Side-chain changes in a minibinder against chitooligosaccharide deacetylase

Target, chitooligosaccharide deacetylase from Pseudomonadota: MFDLTLSFDNGPDPDITPLVLDVLARRGIASTFFVIGEKLADPARRKLAERARGEGHWIGNHTYTHSVPLGRQADPDSADKEIARTQRVIGDLADARRWFRPFGGGGVLDDGLLKPSVVAHLCRENYSCVLWNAIPRDWEDPDGWVDRALAQCQAQDWSLVVLHDLPTGAMRHLDMFLDRALEAGARLHQEFPPACVPIRSGEIALPITSYVSTIEEGIQQ

Starting binder: MSFFSSSSSDDEKQERYVFKEFKKYKKKRRAKGSTPREGAKLILLYLKYAKSGGLDKFLEFLKK

Folding the sequences together gives this model.
Amino acid sequence: MFDLTLSFDNGPDPDITPLVLDVLARRGIASTFFVIGEKLADPARRKLAERARGEGHWIGNHTYTHSVPLGRQADPDSADKEIARTQRVIGDLADARRWFRPFGGGGVLDDGLLKPSVVAHLCRENYSCVLWNAIPRDWEDPDGWVDRALAQCQAQDWSLVVLHDLPTGAMRHLDMFLDRALEAGARLHQEFPPACVPIRSGEIALPITSYVSTIEEGIQQ
Amino acid sequence: MSFFSSSSSDDEKQERYVFKEFKKYKKKRRAKGSTPREGAKLILLYLKYAKSGGLDKFLEFLKK
């Protein structure tokens, strides 16, 4: 028996997000969707986030552009441009805990995720920073990710799995993953494992230095 | 608290210890009315020392 929290990054997608929502609704599972602000600015995609919120899911912030990890950007205004801008687009869909997941290239937990000005912004503006501890690389292995996800989840007591509601083909296997996870003793939660939330409602709850770069901020090139 | 039992570096143990002391100090400062701006400055100071190998000096600061 193990605890399992799902999460979906990089949506809303007009084709795949509805399919994911349908699977979750049939199973009574509530999850979190970390949306890209640029995508959410589209009214048709926003309606999908509105549906997700209405069906009990949380809407989280996944940067505005999803282009460069924040810890690799020298621009001192990157928190405003990537985080605050997205939160304004999320608007009334926001959860009070202001869930934020940083963009990490290839799903790696490294010092490119954050930088000092971003950490200060998250704390000052009462965000909760959500990481992960299971990443089956569904975007690059759409037909093989289920076995990898199950192995990762069964190796620990409480998993926060990163999946993607994107048109990669991966989400056609979501129903099978959930069947196999439940058969293996998974208990579904919407809440995140505390070990994956180093900043909660503006308070640093866990050591974060391994996720924070030493990039010089404000240096003009 | 087990600062001496791991095969990982002493730096990891020091960071965990200093982080716990930092949280205690931050909580005490909030109880005395520190502002969000003051809290952010304290976080930036912690990160500066943590990334530069100066956690011992940061710990001395916290004990004031």

All structures and outcomes here are computed predictions, and none was measured in an experiment.

The first variant, K51Y in the binder's second helix, came out behind the starting design in the prediction. K51 had hydrogen-bonded to the backbone of target T209 and V212 and packed against T214, whereas the tyrosine variant could not be placed reliably. A flexible lysine can bring its amine to backbone carbonyls in a loop, which a rigid ring probably could not imitate. The starting design remained the parent, the best design so far and the base for the next change.

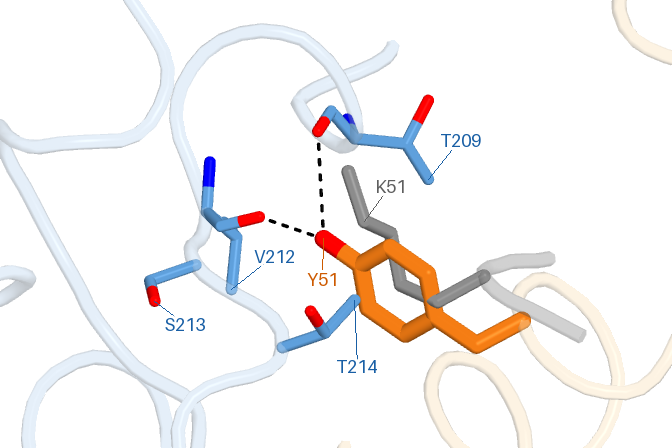
K51Y beside target T209, V212, S213 and T214, with the old side chain gray, the new one orange and target residues blue. Dashes in these pictures mark polar contacts in a single prediction; the text goes by what most predictions agree on, which may be fewer bonds.

With E15D/I43L, the modelled interface deteriorated. E15, in the first helix, had hydrogen-bonded to and packed against target T209, while I43, in the second, had rested on target C123 and I204. One change shortened an acid and the other moved a hydrophobic branch. The binding arrangement became uncertain, and this variant alone could not show which was responsible.

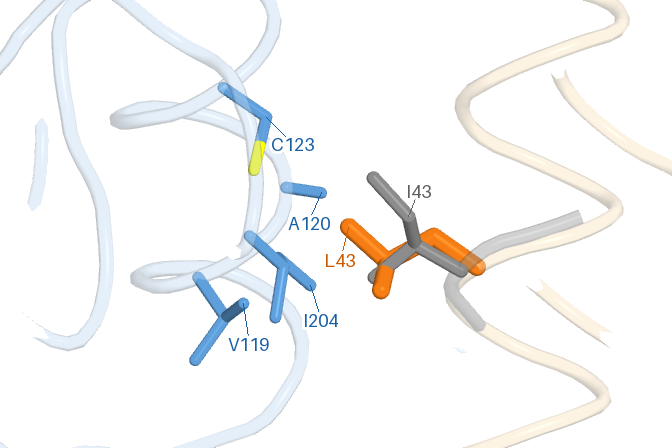
I43L with target V119, A120, C123 and I204.

E15D by itself finished about level with the parent and was not kept. The shorter acid lost its hold on target T209, while binder K23 gained a hydrogen bond to the backbone of target A205. The E15 contact therefore seemed dispensable, pointing to I43L as the likelier problem in the previous pair.

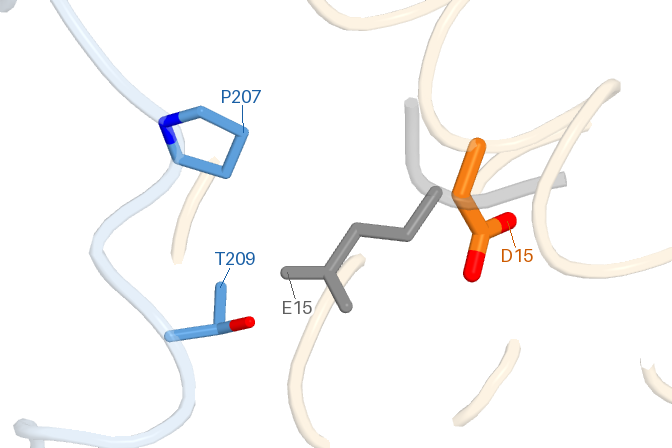
E15D near target P207 and T209.

F19K/Y46R was far less likely to bind, by the model. F19, in the first helix, had lain across the target loop of I204, A205, L206 and P207, and Y46, in the second, had packed on target T209. No dependable complex was predicted for the variant. Replacing rings with charged chains plausibly spoiled the packing, especially on that nonpolar loop, although the two effects could not be separated.

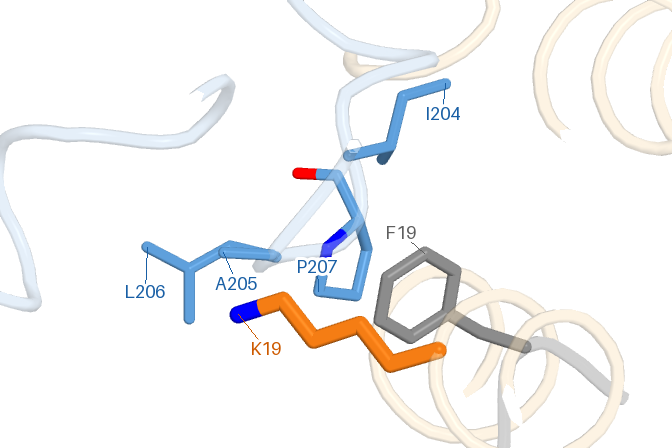
F19K with target I204, A205, L206 and P207, the variant overlaid on the earlier design's pose.

F19Y/K26E came out behind in the prediction, with no trustworthy placement on the target. Tyrosine kept the ring at binder position 19 but added a hydroxyl near the hydrophobic loop. K26, further along the same helix, had formed a salt bridge with target E203, so glutamate there risked repulsion. Either change could have accounted for the loss.

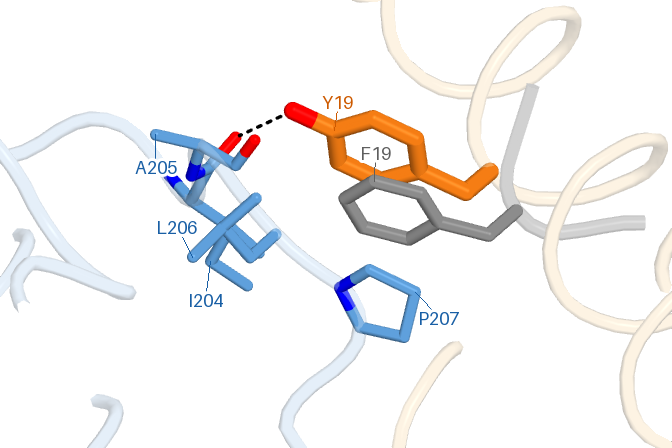
F19Y with target I204, A205, L206 and P207.

The modelled interface deteriorated sharply with I43Y. Isoleucine had packed against target C123 and I204, but with tyrosine the model found no convincing way to seat the binder. Given the apparent cost of even leucine, this spot seemed sensitive to shape, and a large ring with a polar tip was probably a poor fit.

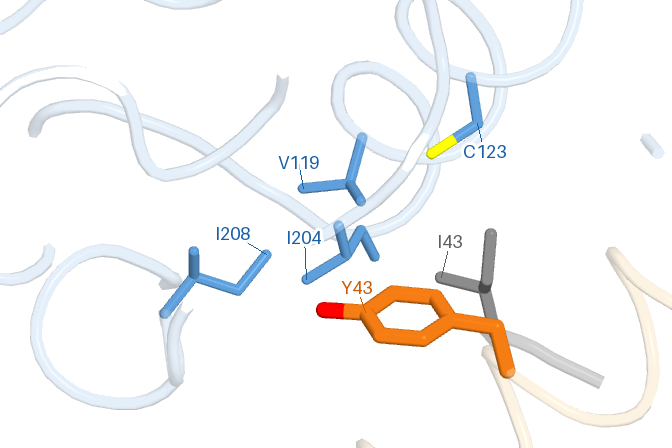
I43Y among target V119, C123, I204 and I208.

L47R also fell far behind in the prediction. L47, one turn along the binder helix from I43, had been nestled against target P116, V119 and I208. These nonpolar side chains offer nothing to compensate a buried charge, and arginine is much longer than leucine, which may explain why the variant had no reliable docked position.

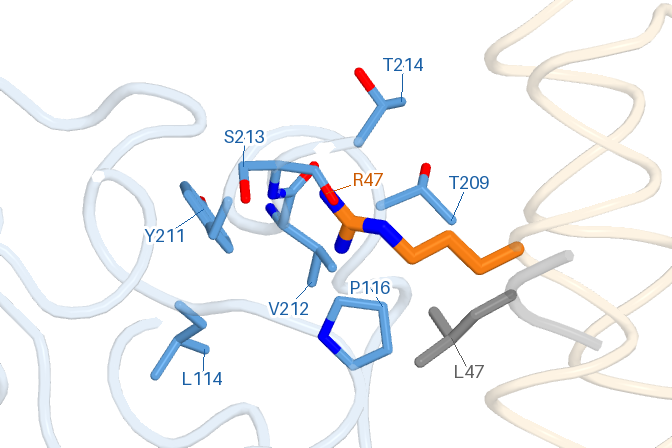
L47R with target L114, P116, T209 and Y211 through T214, the variant overlaid on the earlier design's pose.

K32E/K48N left the predicted binding essentially unchanged. Neither binder position, one on each helix, touched the target consistently before or after. Removing these positive charges brought no evident benefit, and the starting design was still the parent.

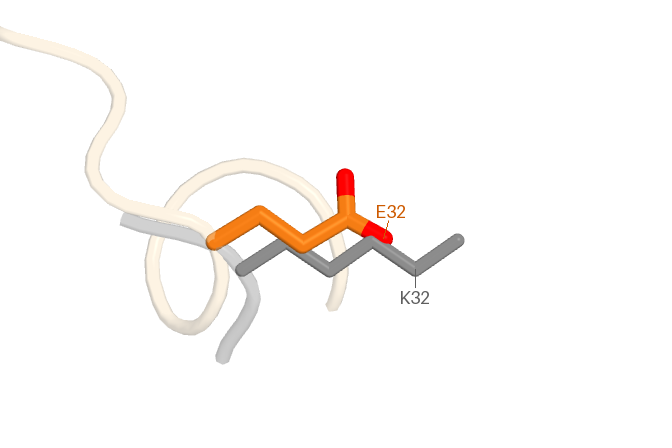
K32E, with no target residue close enough to be drawn.

A40D improved the modelled interface. The alanine, in the binder's second helix, had only grazed target A120 and R124. Aspartate packed against both and formed a salt bridge with R124, which was the likely source of the gain. Nearby contacts shifted too: binder F22 picked up target I204, binder I43 traded I204 for A120, and binder L44 and E15 stopped packing on A120 and T209, respectively. This variant became the parent.

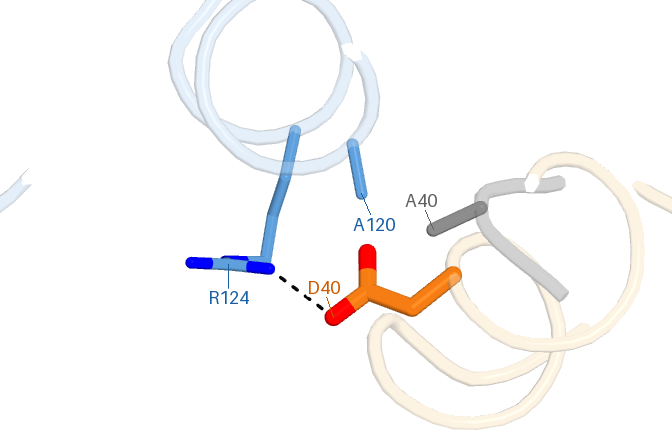
A40D with target A120 and R124.

On that background, L47Y was much less likely to bind, by the model. Leucine had been in contact with target P116, V119, I208 and V212, and the tyrosine variant had no well-defined bound arrangement. Since both arginine and tyrosine fared badly, the pocket appeared to prefer a compact, fully nonpolar side chain.

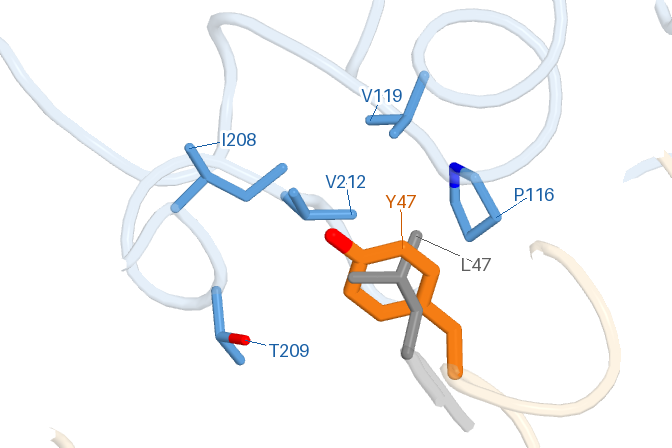
L47Y among target P116, V119, I208, T209 and V212.

I43F/K51P came out far behind the parent, and its predicted placement was unreliable. I43 had packed on target A120 and C123, where phenylalanine would need more room. K51 had hydrogen-bonded to the backbone of target T209 and V212 and leaned on T209 and T214. Proline cannot donate such bonds and tends to disrupt a helix. Both changes were suspect, so neither could be singled out.

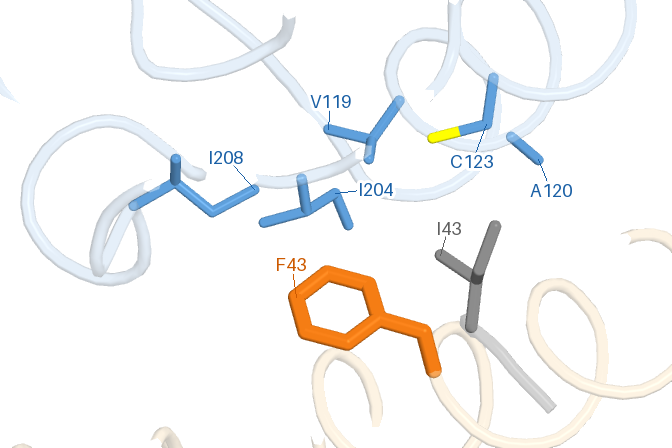
I43F among target V119, A120, C123, I204 and I208.

K41R made no appreciable difference to the prediction and was dropped. The lysine, in the binder's second helix, had merely brushed target Q221, and arginine found no lasting partner. This swap of one positive side chain for another seemed too peripheral to matter.

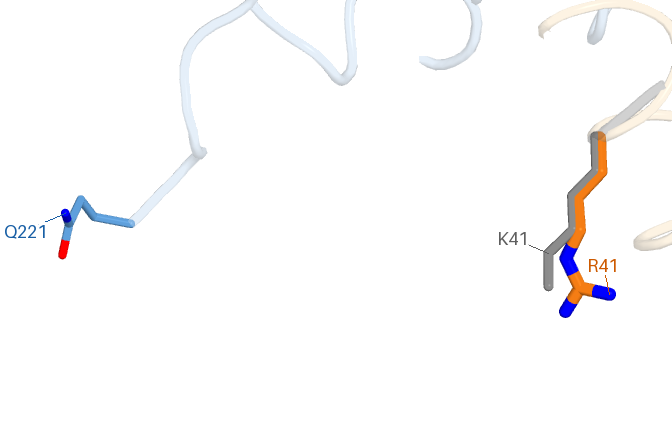
K41R near target Q221.

L44I came out ahead in the prediction. In the parent, binder L44 had packed only on target P116. Isoleucine kept that contact and also reached A120, which leucine had let go when D40 was introduced. The two residues are the same size, but isoleucine branches closer to the backbone, and that shape seemingly suited the face of the target helix. The parent now carried A40D/L44I.

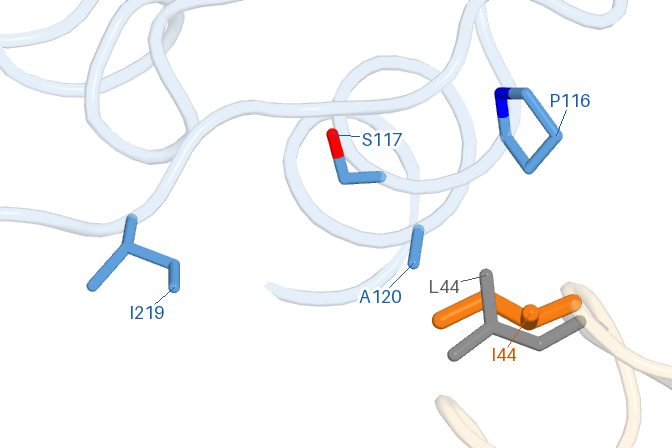
L44I with target P116, S117, A120 and I219.

With D40E, the modelled interface deteriorated. Glutamate still formed the salt bridge to target R124 and touched A120, but no longer packed against R124. Binder P36 also lost its contact with R124, and binder I43 came away from target V119 and A120. The extra methylene may have held the helices slightly apart, suggesting that length mattered here as well as charge. Aspartate stayed.

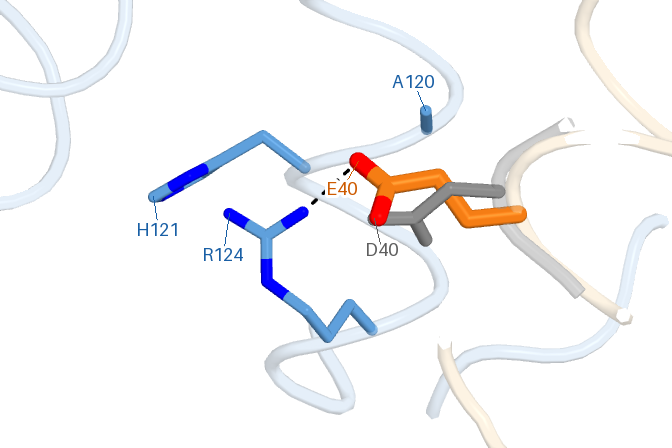
D40E with target A120, H121 and R124.

E15R/P36E was about as likely to bind as the parent, by the model, and was not carried forward. Binder position 15 had no persistent target contact with either charge. At the start of the second helix, E36 packed on target R124 as proline had, without forming a salt bridge, and binder I44 added a contact with target S117. Simply putting an acid near the arginine did not appear to be enough.

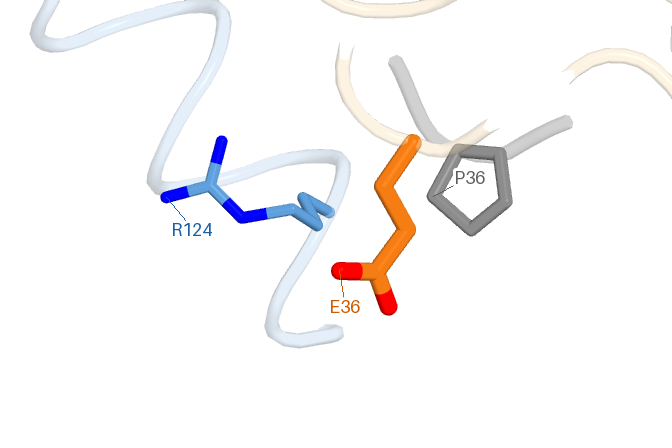
P36E beside target R124.

The modelled interface improved with K32E/R37E. Binder R37 had made no sustained contact with the target, whereas E37 formed a salt bridge with target R124, joining D40 from about a helical turn away. Binder I44 also gained packing on target S117. Position 32 stayed out of contact, and K32E had been part of a neutral pair earlier, so R37E was the likelier contributor, although it was never tested alone. Both changes passed into the parent.

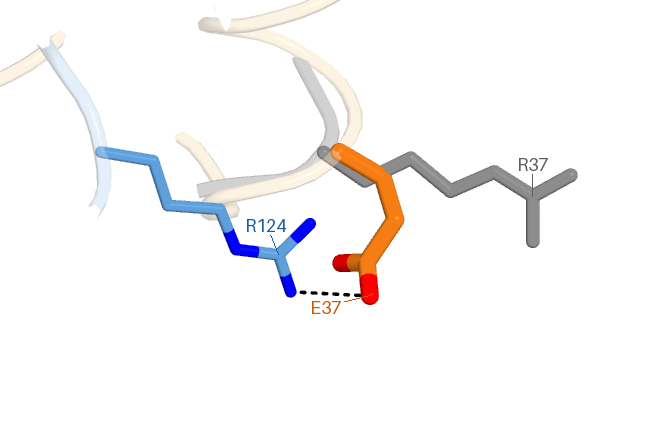
R37E beside target R124.

D10S/Q14H neither gained nor lost noticeably in the prediction. Both positions lay early in the binder's first helix and had no regular contact with the target, with either the old or the new side chains. The parent was retained.

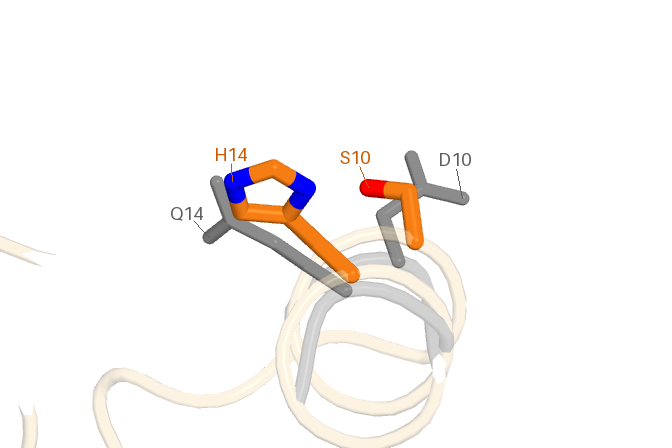
D10S and Q14H, with no target residue close enough to be drawn.

I43E made binding far less likely, by the model. Isoleucine had been packed against target V119, A120 and C123, and the glutamate variant gave no credible complex. Although acids had been favored nearby at binder positions 37 and 40, this one probably had to sit on a nonpolar patch, losing both hydrophobic packing and its surrounding water.

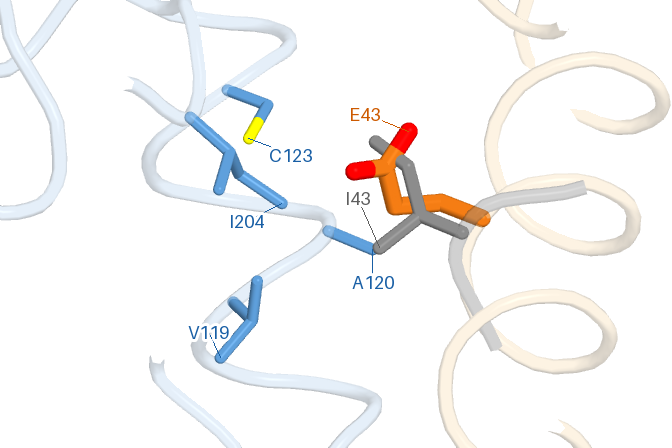
I43E among target V119, A120, C123 and I204.

The best design overall was therefore K32E/R37E/A40D/L44I, which came out far ahead of the start in the prediction and had a confidently modelled interface.

Final binder: MSFFSSSSSDDEKQERYVFKEFKKYKKKRRAEGSTPEEGDKLIILYLKYAKSGGLDKFLEFLKK

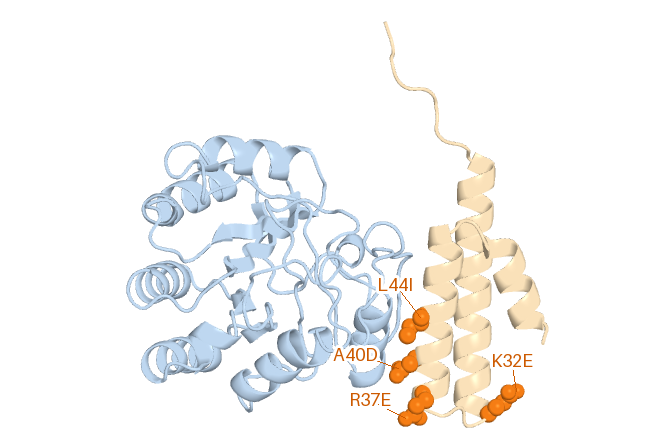
The whole final complex, with the target pale blue, the binder pale orange and side chains that differ from the start shown as orange spheres.

For this target, the predictions favor a closely fitted hydrophobic center on the binder's second helix: isoleucine at 43 against target V119, A120 and C123, isoleucine at 44 against P116, S117 and A120, and leucine at 47 against P116, V119, I208 and V212. Rings and charges are best avoided at 43 and 47, and even the choice between leucine and isoleucine appeared to matter at 43 and 44.

On one side of that center, the predictions favor acids that can pair with target R124, namely a short aspartate at binder position 40 and, less certainly, a glutamate at 37. On the other side they favor lysine at 51, whose amine reaches the backbone of target T209 and V212, over tyrosine and probably proline. Binder A50 packs on T209 beside it.

The first helix covers the target loop from E203 to P207, with F19 and F22 supplying nonpolar rings, K23 bonding to the backbone of I204, and R30 pairing with E203. Keeping phenylalanine at 19 is the cautious choice, though it was only ever replaced alongside another change, and the other three were not varied. The changes tried at binder positions 10, 14, 15, 36, 41 and 48 offered no predicted advantage.